Researcher: The target is an antitoxin Xre/MbcA/ParS toxin-binding domain-containing protein from Pseudoalteromonas: MDKHTNNILQQDPRKAARIALKVFLNIMDAWGVNLEQRQVFLSSPDRNEFEQWQQGNVESMNRDVIIRISYIIGIYKGLGLIFNDRSMADEWVNKPNKEFNDQSALEFMLGGDIEQLKQVREFVDGPFNFS

The starting nanobody, numbered sequentially along its chain, is: EVQLVESGGGLVRAGGSLRLSCAASLRPSPDYAYAMGWFRQDPGKEREFVAAIYLGSGSTSYPDSVKGRFTISKDNARNAVYLQMNNLKPEDTAVYYCAVKILYLYSGIIKQYWGQGTQVTVSS

The predicted pose of the binder on its target:
Amino acid sequence: MDKHTNNILQQDPRKAARIALKVFLNIMDAWGVNLEQRQVFLSSPDRNEFEQWQQGNVESMNRDVIIRISYIIGIYKGLGLIFNDRSMADEWVNKPNKEFNDQSALEFMLGGDIEQLKQVREFVDGPFNFS
Amino acid sequence: EVQLVESGGGLVRAGGSLRLSCAASLRPSPDYAYAMGWFRQDPGKEREFVAAIYLGSGSTSYPDSVKGRFTISKDNARNAVYLQMNNLKPEDTAVYYCAVKILYLYSGIIKQYWGQGTQVTVSS
């Protein structure tokens, strides 16, 4: 009998989704993103599902939403590596930027396309890829 | 334009230590992010990554070949980085290059600069 219990090594997908969502919501608070804008980031879930998610109640997330949350978490972490001060990191995301056609990174990401999230994520990683 | 000046290279016996220095003509600014690092190169080969330090957070990165033996650090007052190389092996013999990579945070411009290199020779 294999008591490695491969079950012990695997995270419950529901628990993983709840953790990711909680981190995302904390980032939304830090960046000053309102509820309507959060729906854009989450690929516009229906109102009832969105309300449950705001309360931390999530059963599952589709792959698109998981990827979007992952990009936003990665951007937040990457900014923390760039800036020694979290308030400066959060401020950057809200200031106009020529890379994003004089929109802020936040305004650019709110365009609704997952590719816009990816572009900001790659920008933030730029100084750390030393190859 | 950023200038990088390496020093501290030389000849050392296996098991010995050296400390490389790199001074940069770069002023800190909230307008850009940058990392500094070290590469090394044997003749006829591509440059190999050795160490990096991210000047904002102070986070460091190393390949497995030098992890635990080499330490990169920064001195903000001198605008310099150092590479402490311990337990040196003949395989560490190379020209060591300092590098800086700069991202201008509000324009997206990326610039990378290299030093002229300093020779490290480890005799057996």
């Amino acid at each position: 009998m294999d008591k490695h219990t491969n079950n012990i090594l695997q995270q419950d997908p529901r628990k993983a989704a709840r953790i990711a969502l909680k981190v995302f919501l904390n980032i939304m608070d830090a960046w000053g993103v309102n509820l309507e804008q959060r729906q854009v980031f989450l690929s516009s879930p229906d109102r009832n599902e969105f309300e449950q998610w705001q309360q931390g109640n999530v059963e599952s997330m589709n792959r698109d939403v998981i990827i979007r949350i992952s990009y936003i978490i990665g951007i937040y972490k990457g900014l923390g590596l760039i800036f020694n001060d979290r308030s400066m990191a959060d401020e950057w995301v809200n200031k106009p930027n020529k890379e994003f056609n004089d929109q802020s990174a936040l305004e650019f990401m709110l365009g609704g396309d997952i590719e816009q999230l990816k572009q900001v994520r790659e920008f933030v990683d730029g100084p750390f890829n030393f190859s | 334009e950023v200038q990088l000046v390496e020093s501290g290279g030389g000849l050392v016996r296996a098991g010995g230590s050296l400390r490389l220095s790199c001074a940069a003509s770069l002023r800190p600014s909230p307008d850009y992010a940058y990392a500094m690092g070290w590469f090394r190169q044997d003749p006829g080969k591509e440059r190999e990554f050795v160490a990096a330090i991210y000047l904002g957070s102070g986070s460091t990165s190393y390949p497995d070949s030098v992890k635990g033996r080499f330490t990169i650090s920064k001195d903000n007052a001198r605008n310099a980085v150092y590479l402490q190389m311990n337990n040196l092996k003949p395989e560490d013999t190379a020209v060591y290059y300092c590098a800086v990579k700069i991202l201008y945070l509000y324009s997206g411009i990326i610039k990378q600069y290299w030093g002229q290199g300093t020779q490290v020779t480890v005799s057996s």

Modeller: All structures and binding effects here are predicted by computation, not measured in a laboratory.

Researcher: What does Y106M do? This CDR3 tyrosine lies against the target's W92 and K95, and its backbone hydrogen-bonds with that of K98.

Modeller: It comes out behind in the prediction, so the starting design remains the baseline. No binding arrangement is modelled reliably. Flexible methionine may be a poor substitute for a flat ring beside the target's tryptophan.

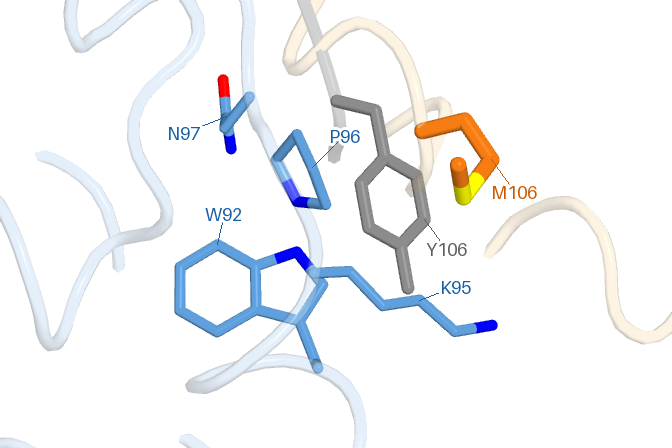
Y106M is shown near target W92 and K95, with the old side chain gray, the new one orange and target residues blue. The close-ups each come from a single predicted structure, whose polar contacts are dashed; the description keeps to bonds found in a majority of the models.

Researcher: And G56R/L105N/G108P? G56 in CDR2 grazes target L81, I82 and N84. In CDR3, L105 rests on target I82 and F83 with backbone bonds to W92 and N97, while G108 grazes E99 and F123.

Modeller: That is a large predicted loss, with no dependable placement of the binder. Polar asparagine may suit the hydrophobic patch badly, or proline may distort the loop, but the effects cannot be separated.

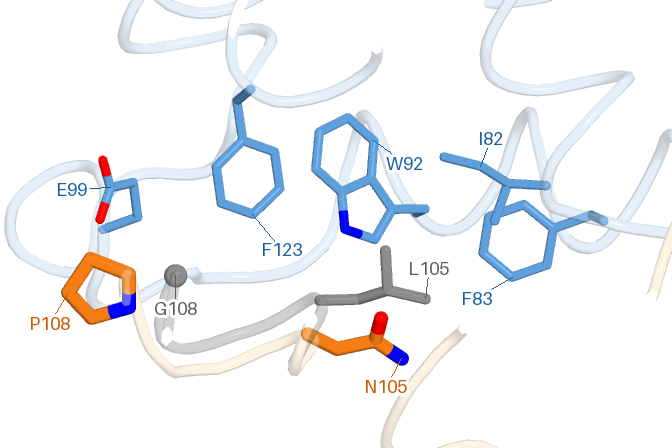
L105N and G108P are overlaid on the earlier pose, near target I82, F83, W92, E99 and F123.

Researcher: What about G56P alone, at that lightly touching glycine?

Modeller: It is expected to enhance affinity and becomes the baseline. Proline settles against target L81 and I82, and the binder's P30 gains contact with target M88. The ring probably adds nonpolar surface while steadying CDR2.

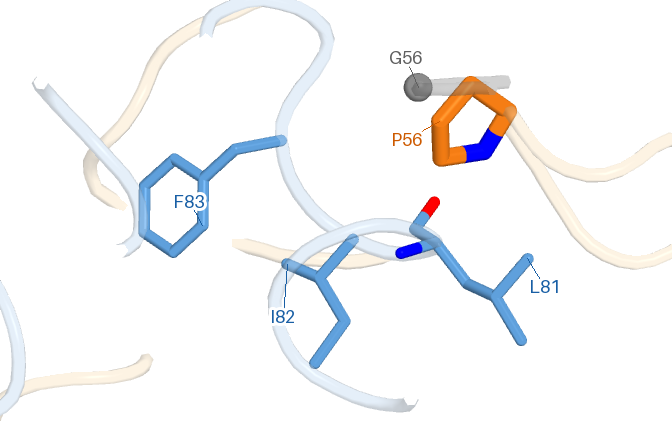
G56P is shown beside target L81, I82 and F83.

Researcher: S59 in CDR2 makes no lasting contact with the target. How does S59I fare?

Modeller: It outperforms the baseline in silico and is carried forward. Isoleucine reaches target L81, although the binder's P56 lets go of L81 and its A33 leaves I82. A larger hydrophobic side chain plausibly covers that leucine as serine cannot.

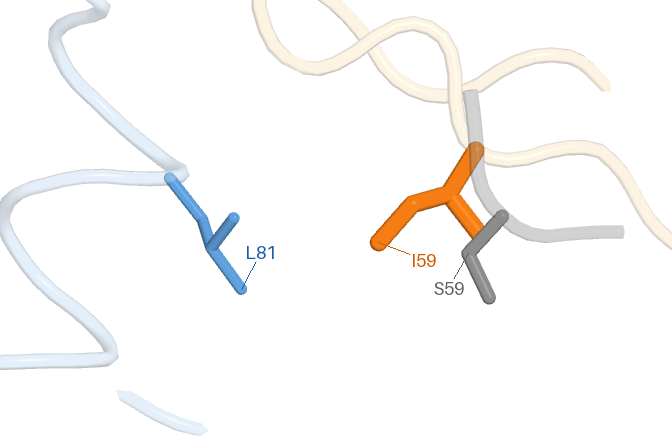
S59I is shown with target L81.

Researcher: Consider P56G/K101R/Y106F. P56 now touches target I82, F83 and N84. K101 in CDR3 lies on target F130 and bonds to the N129 backbone, and Y106 sits against W92 and K95.

Modeller: This mutant is far inferior by the score. Glycine only brushes the target, and arginine touches N129 and F130 without the hydrogen bond. Phenylalanine keeps the tyrosine's contacts, but the binder's S107 leaves target K98. Several small losses may add up.

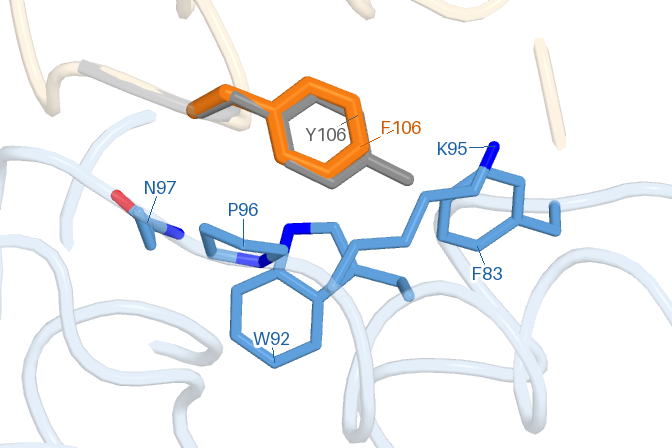
Y106F is shown among target F83, W92, K95, P96 and N97.

Researcher: What happens with I110H, where the CDR3 isoleucine leans on target P127?

Modeller: The prediction is essentially unchanged, and the baseline stays. Histidine holds no steady contact, which suggests that this position's touch on P127 contributes little.

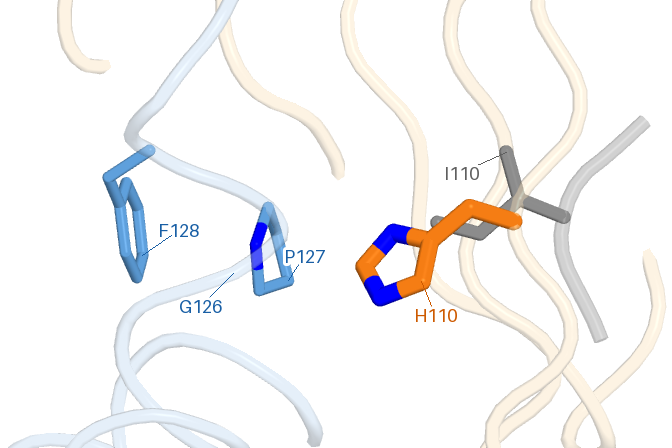
I110H is shown near target G126, P127 and F128.

Researcher: How about M36K/P56W/Y106N? M36 in CDR1 skims target F130, P56 meets I82 through N84, and Y106 rests on W92 and K95.

Modeller: It comes out about level in the prediction and is not kept. The pose shifts. Lysine skims target F128 and asparagine loses steady contact, while tryptophan lies on F83 and N84 and bonds to the L81 and F83 backbones. The binder's Y32 engages target I82 through N84, as its F39, Y54 and S57 lose contacts. The new interactions may offset the lost ones.

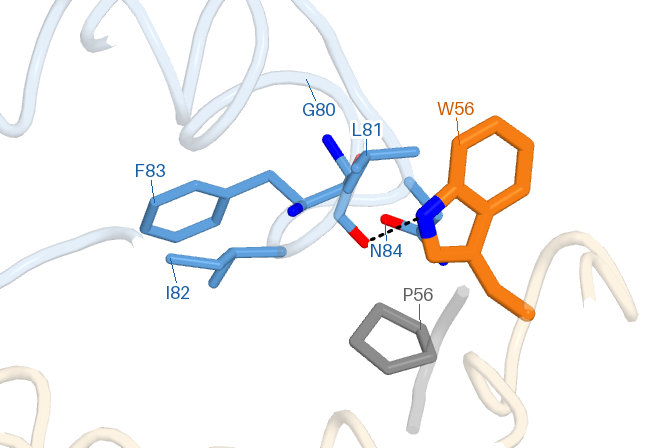
P56W is shown beside target residues G80 through N84.

Researcher: Y104 in CDR3 only just reaches target F123. What does Y104E give?

Modeller: A predicted loss. Glutamate is similarly marginal, and hydrogen bonds appear from the binder's S57 to the target's L81 backbone and from its S107 backbone to target N97. These contacts do not explain the decline.

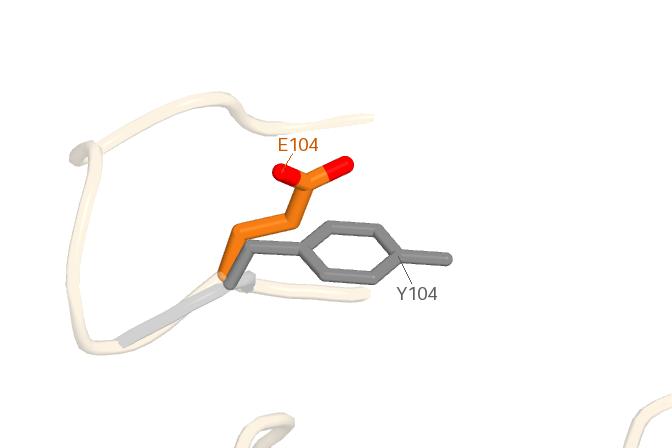
Y104E is shown with no target residue close enough to draw.

Researcher: And Y106F by itself, removing the hydroxyl from the ring against target W92 and K95?

Modeller: It underperforms in silico. The ring contacts and the backbone bond to target K98 survive, and the binder's A33 gains I82, but its S107 loses K98. The hydroxyl may help position the loop, though no hydrogen bond from it to the target is evident.

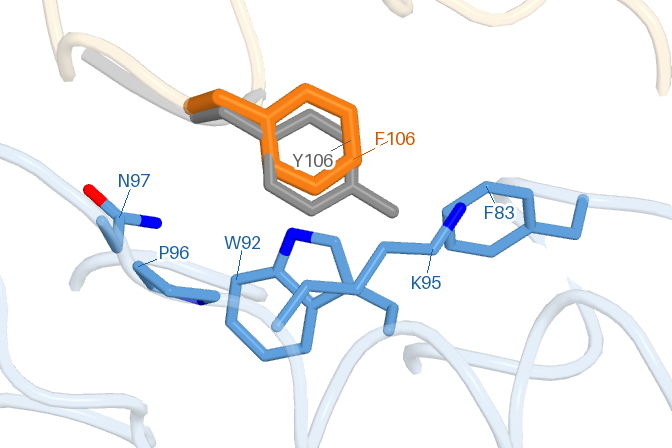
Y106F is shown with target W92, K95 and their neighbours.

Researcher: A33 in CDR1 touches target F128. What is the effect of A33L?

Modeller: It is expected to reduce affinity sharply, and the complex has no trustworthy pose. I infer that there is too little room here for leucine.

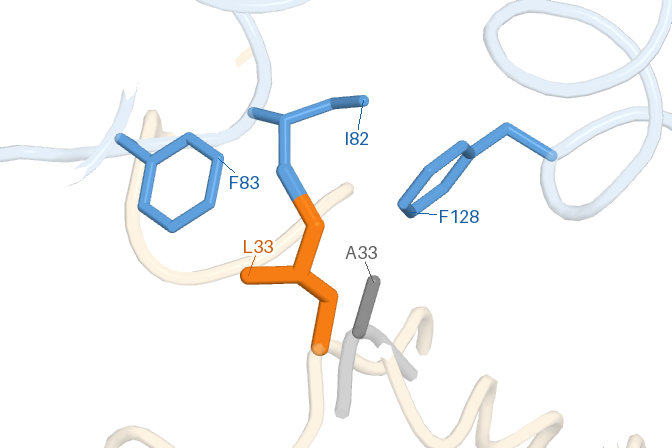
A33L is shown near target I82, F83 and F128.

Researcher: What about P56G alone, replacing the proline against target I82, F83 and N84?

Modeller: That comes out behind in the prediction. Glycine makes a backbone hydrogen bond to target N84 but gives up the packing. This agrees with the earlier gain from proline, suggesting that its ring is useful.

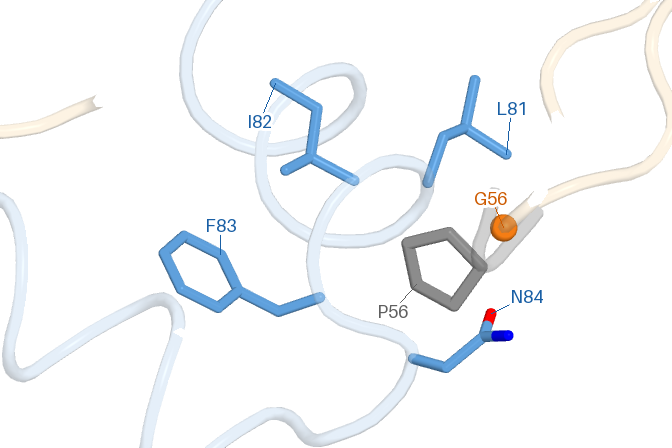
P56G is shown beside target L81 through N84.

Researcher: How does Y106W do, with a larger ring where tyrosine meets target W92 and K95?

Modeller: The predicted loss is large. As with phenylalanine, the main contacts persist, and the binder's A33 gains target I82 while its S107 leaves K98. The extra bulk may strain the loop, but the contacts do not account for the size of the drop.

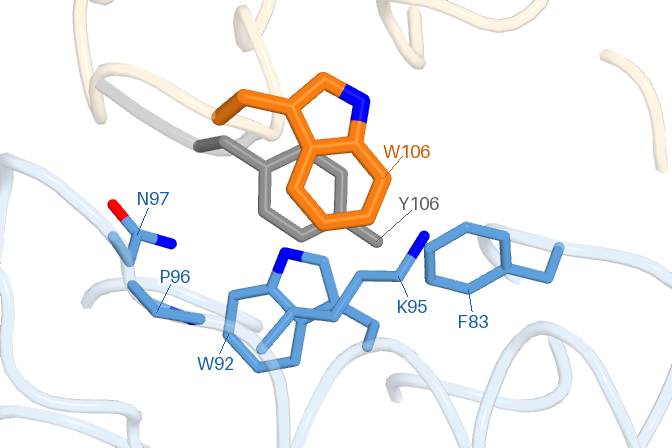
Y106W is shown among target F83, W92, K95, P96 and N97.

Researcher: What of A33D/A35Q/S57P? In CDR1, A33 touches target F128, and A35 touches F128 and F130. S57 in CDR2 lies on target L81.

Modeller: It falls far behind in the prediction, and its position on the target is uncertain. Larger, polar groups probably fit poorly against the phenylalanines, and proline could bend CDR2, but no change is isolated.

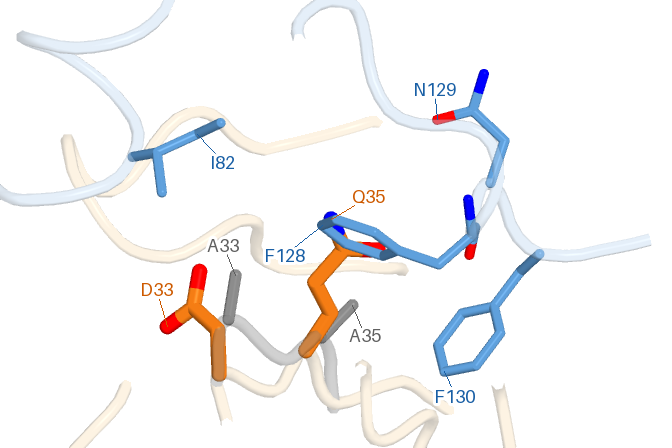
A35Q and A33D are overlaid on the earlier pose, near target I82, F128, N129 and F130.

Researcher: And M36L/L103F/Y104E? M36 skims target F130, L103 in CDR3 sits on F123, P127 and F128, and Y104 grazes F123.

Modeller: This is a large predicted gain, and it becomes the baseline. F103 covers target F123, G126 and P127, while L36 and E104 remain peripheral. The binder's K101 gains a bond to the target's G126 backbone, and the S57 and S107 bonds seen with Y104E return. Its P56 stops packing on target N84, and its S57 on L81.

An aromatic ring could suit that phenylalanine and proline surface. Since Y104E alone is unfavorable, the benefit likely comes from the other changes or the combination, but L103F cannot take sole credit.

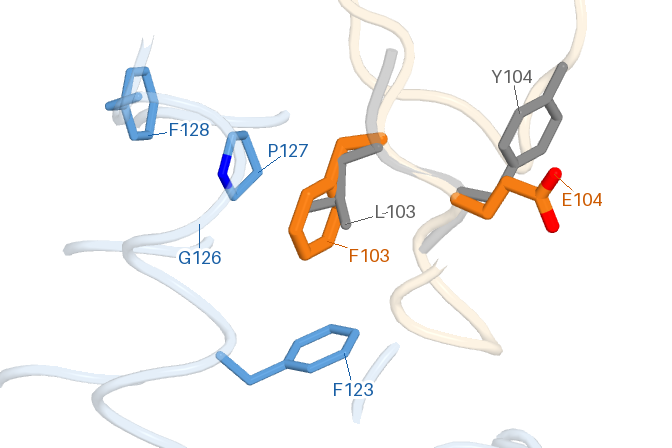
L103F and Y104E are shown with target F123, G126, P127 and F128.

Researcher: I59 rests on target L81. What does I59Y do?

Modeller: It ties with the baseline in silico, so isoleucine stays. Tyrosine keeps target L81 and adds F128, and the binder's W114 reaches target S131. Covering L81 may be enough, with little to gain from the extra contacts.

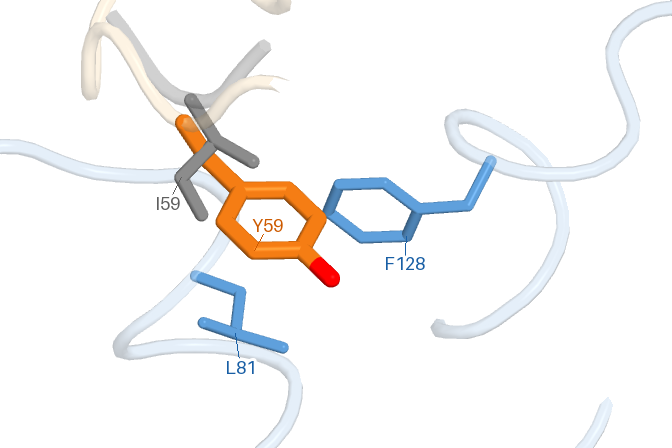
I59Y is shown beside target L81 and F128.

Researcher: What about I59V/K101P/G108L? I59 covers target L81, K101 lies on F130 and bonds to the G126 and N129 backbones, and G108 grazes E99 and F123.

Modeller: The mutant underperforms badly in silico, with no convincing bound arrangement. Proline lacks the amino group that lets lysine bond to backbone carbonyls. That is a plausible cause, although the other changes may contribute.

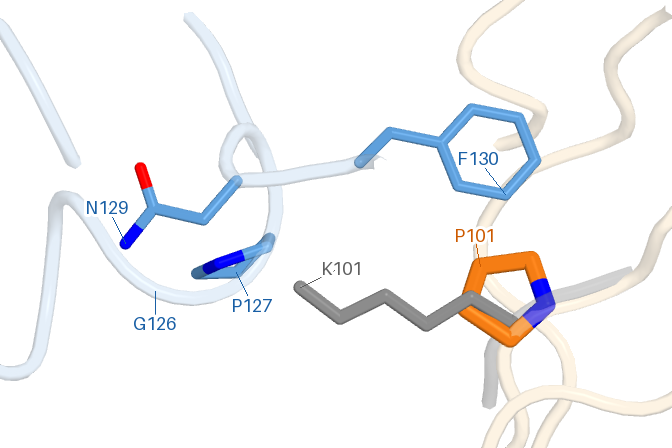
K101P is overlaid on the earlier pose, near target G126, P127, N129 and F130.

Researcher: How does Y54F/P56L/Y106F fare? Y54 in CDR2 contacts target F128, P56 touches I82 with a backbone bond to N84, and Y106 lies against W92 and K95.

Modeller: It is inferior by the score. Both phenylalanines keep the tyrosines' contacts, while leucine moves to target F83. The binder's F49 gains target F130, but its A99 and Q112 lose it. Y106F is unfavorable alone, so it may account for some of this.

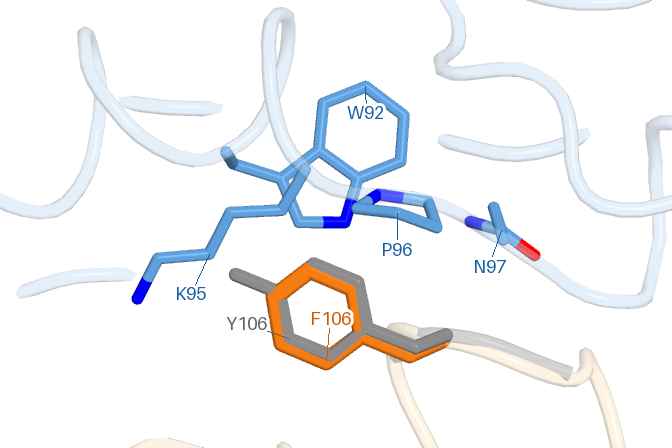
Y106F is shown with target W92, K95, P96 and N97.

Researcher: And P30W/A33M/A35F, all in CDR1? P30 brushes target F83 and M88, A33 now touches P127, and A35 touches F130.

Modeller: It is expected to reduce affinity greatly. Tryptophan reaches target F83, D85 and M88, methionine meets I82, P127 and F128, and phenylalanine stays on F130. However, the binder's F39 loses target S131, its P56 loses I82 and its A99 loses F130. The added bulk probably pushes neighbouring residues away from the target.

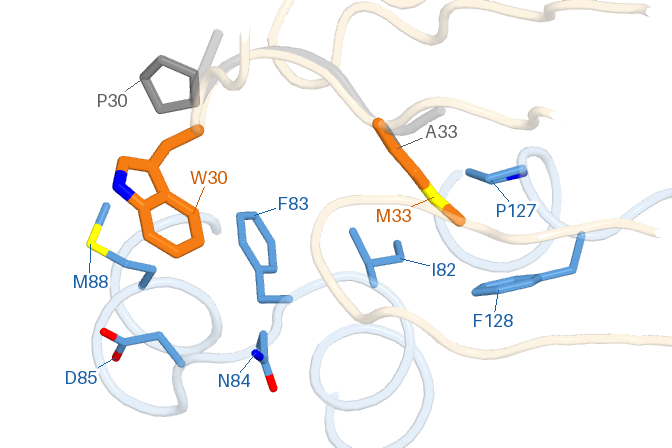
A33M and P30W are shown near target I82, F83, D85, M88, P127 and F128.

Researcher: Which design is best overall?

Modeller: The one carrying M36L/G56P/S59I/L103F/Y104E, which is far superior to the start by the score and has a confidently predicted interface: EVQLVESGGGLVRAGGSLRLSCAASLRPSPDYAYALGWFRQDPGKEREFVAAIYLPSGITSYPDSVKGRFTISKDNARNAVYLQMNNLKPEDTAVYYCAVKIFELYSGIIKQYWGQGTQVTVSS

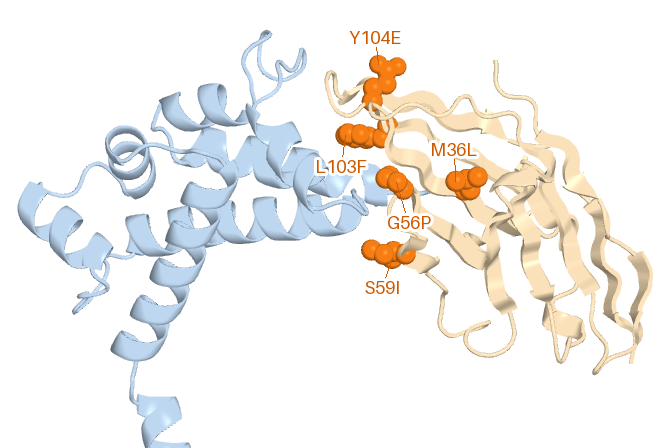
The final complex shows the target in pale blue, the binder in pale orange and the changed side chains as orange spheres.

Researcher: What does this target want from a binder?

Modeller: The predictions favor nonpolar cover on its hydrophobic patches, supported by hydrogen bonds to its backbone. Around target L81 to F83, that means proline at binder position 56, isoleucine or tyrosine at 59, and the retained L105. Target F130 is surrounded by the binder's A35, F39, A52, A99, K101 and Q112, with the lysine also bonding to target G126 and N129. The binder's Y54 meets F128, and its F103 covers F123 through to P127, though that phenylalanine's benefit is seen only in combination. Against target W92 and K95, tyrosine at 106 is preferred to methionine, phenylalanine or tryptophan.

The predictions favor keeping position 33 small and, less certainly, position 35, while 110 tolerates histidine. They argue against adding bulk to CDR1 just to make more contacts, and against reverting 56 to glycine. Replacing K101 or L105 also looks risky, although that evidence comes only from combined changes.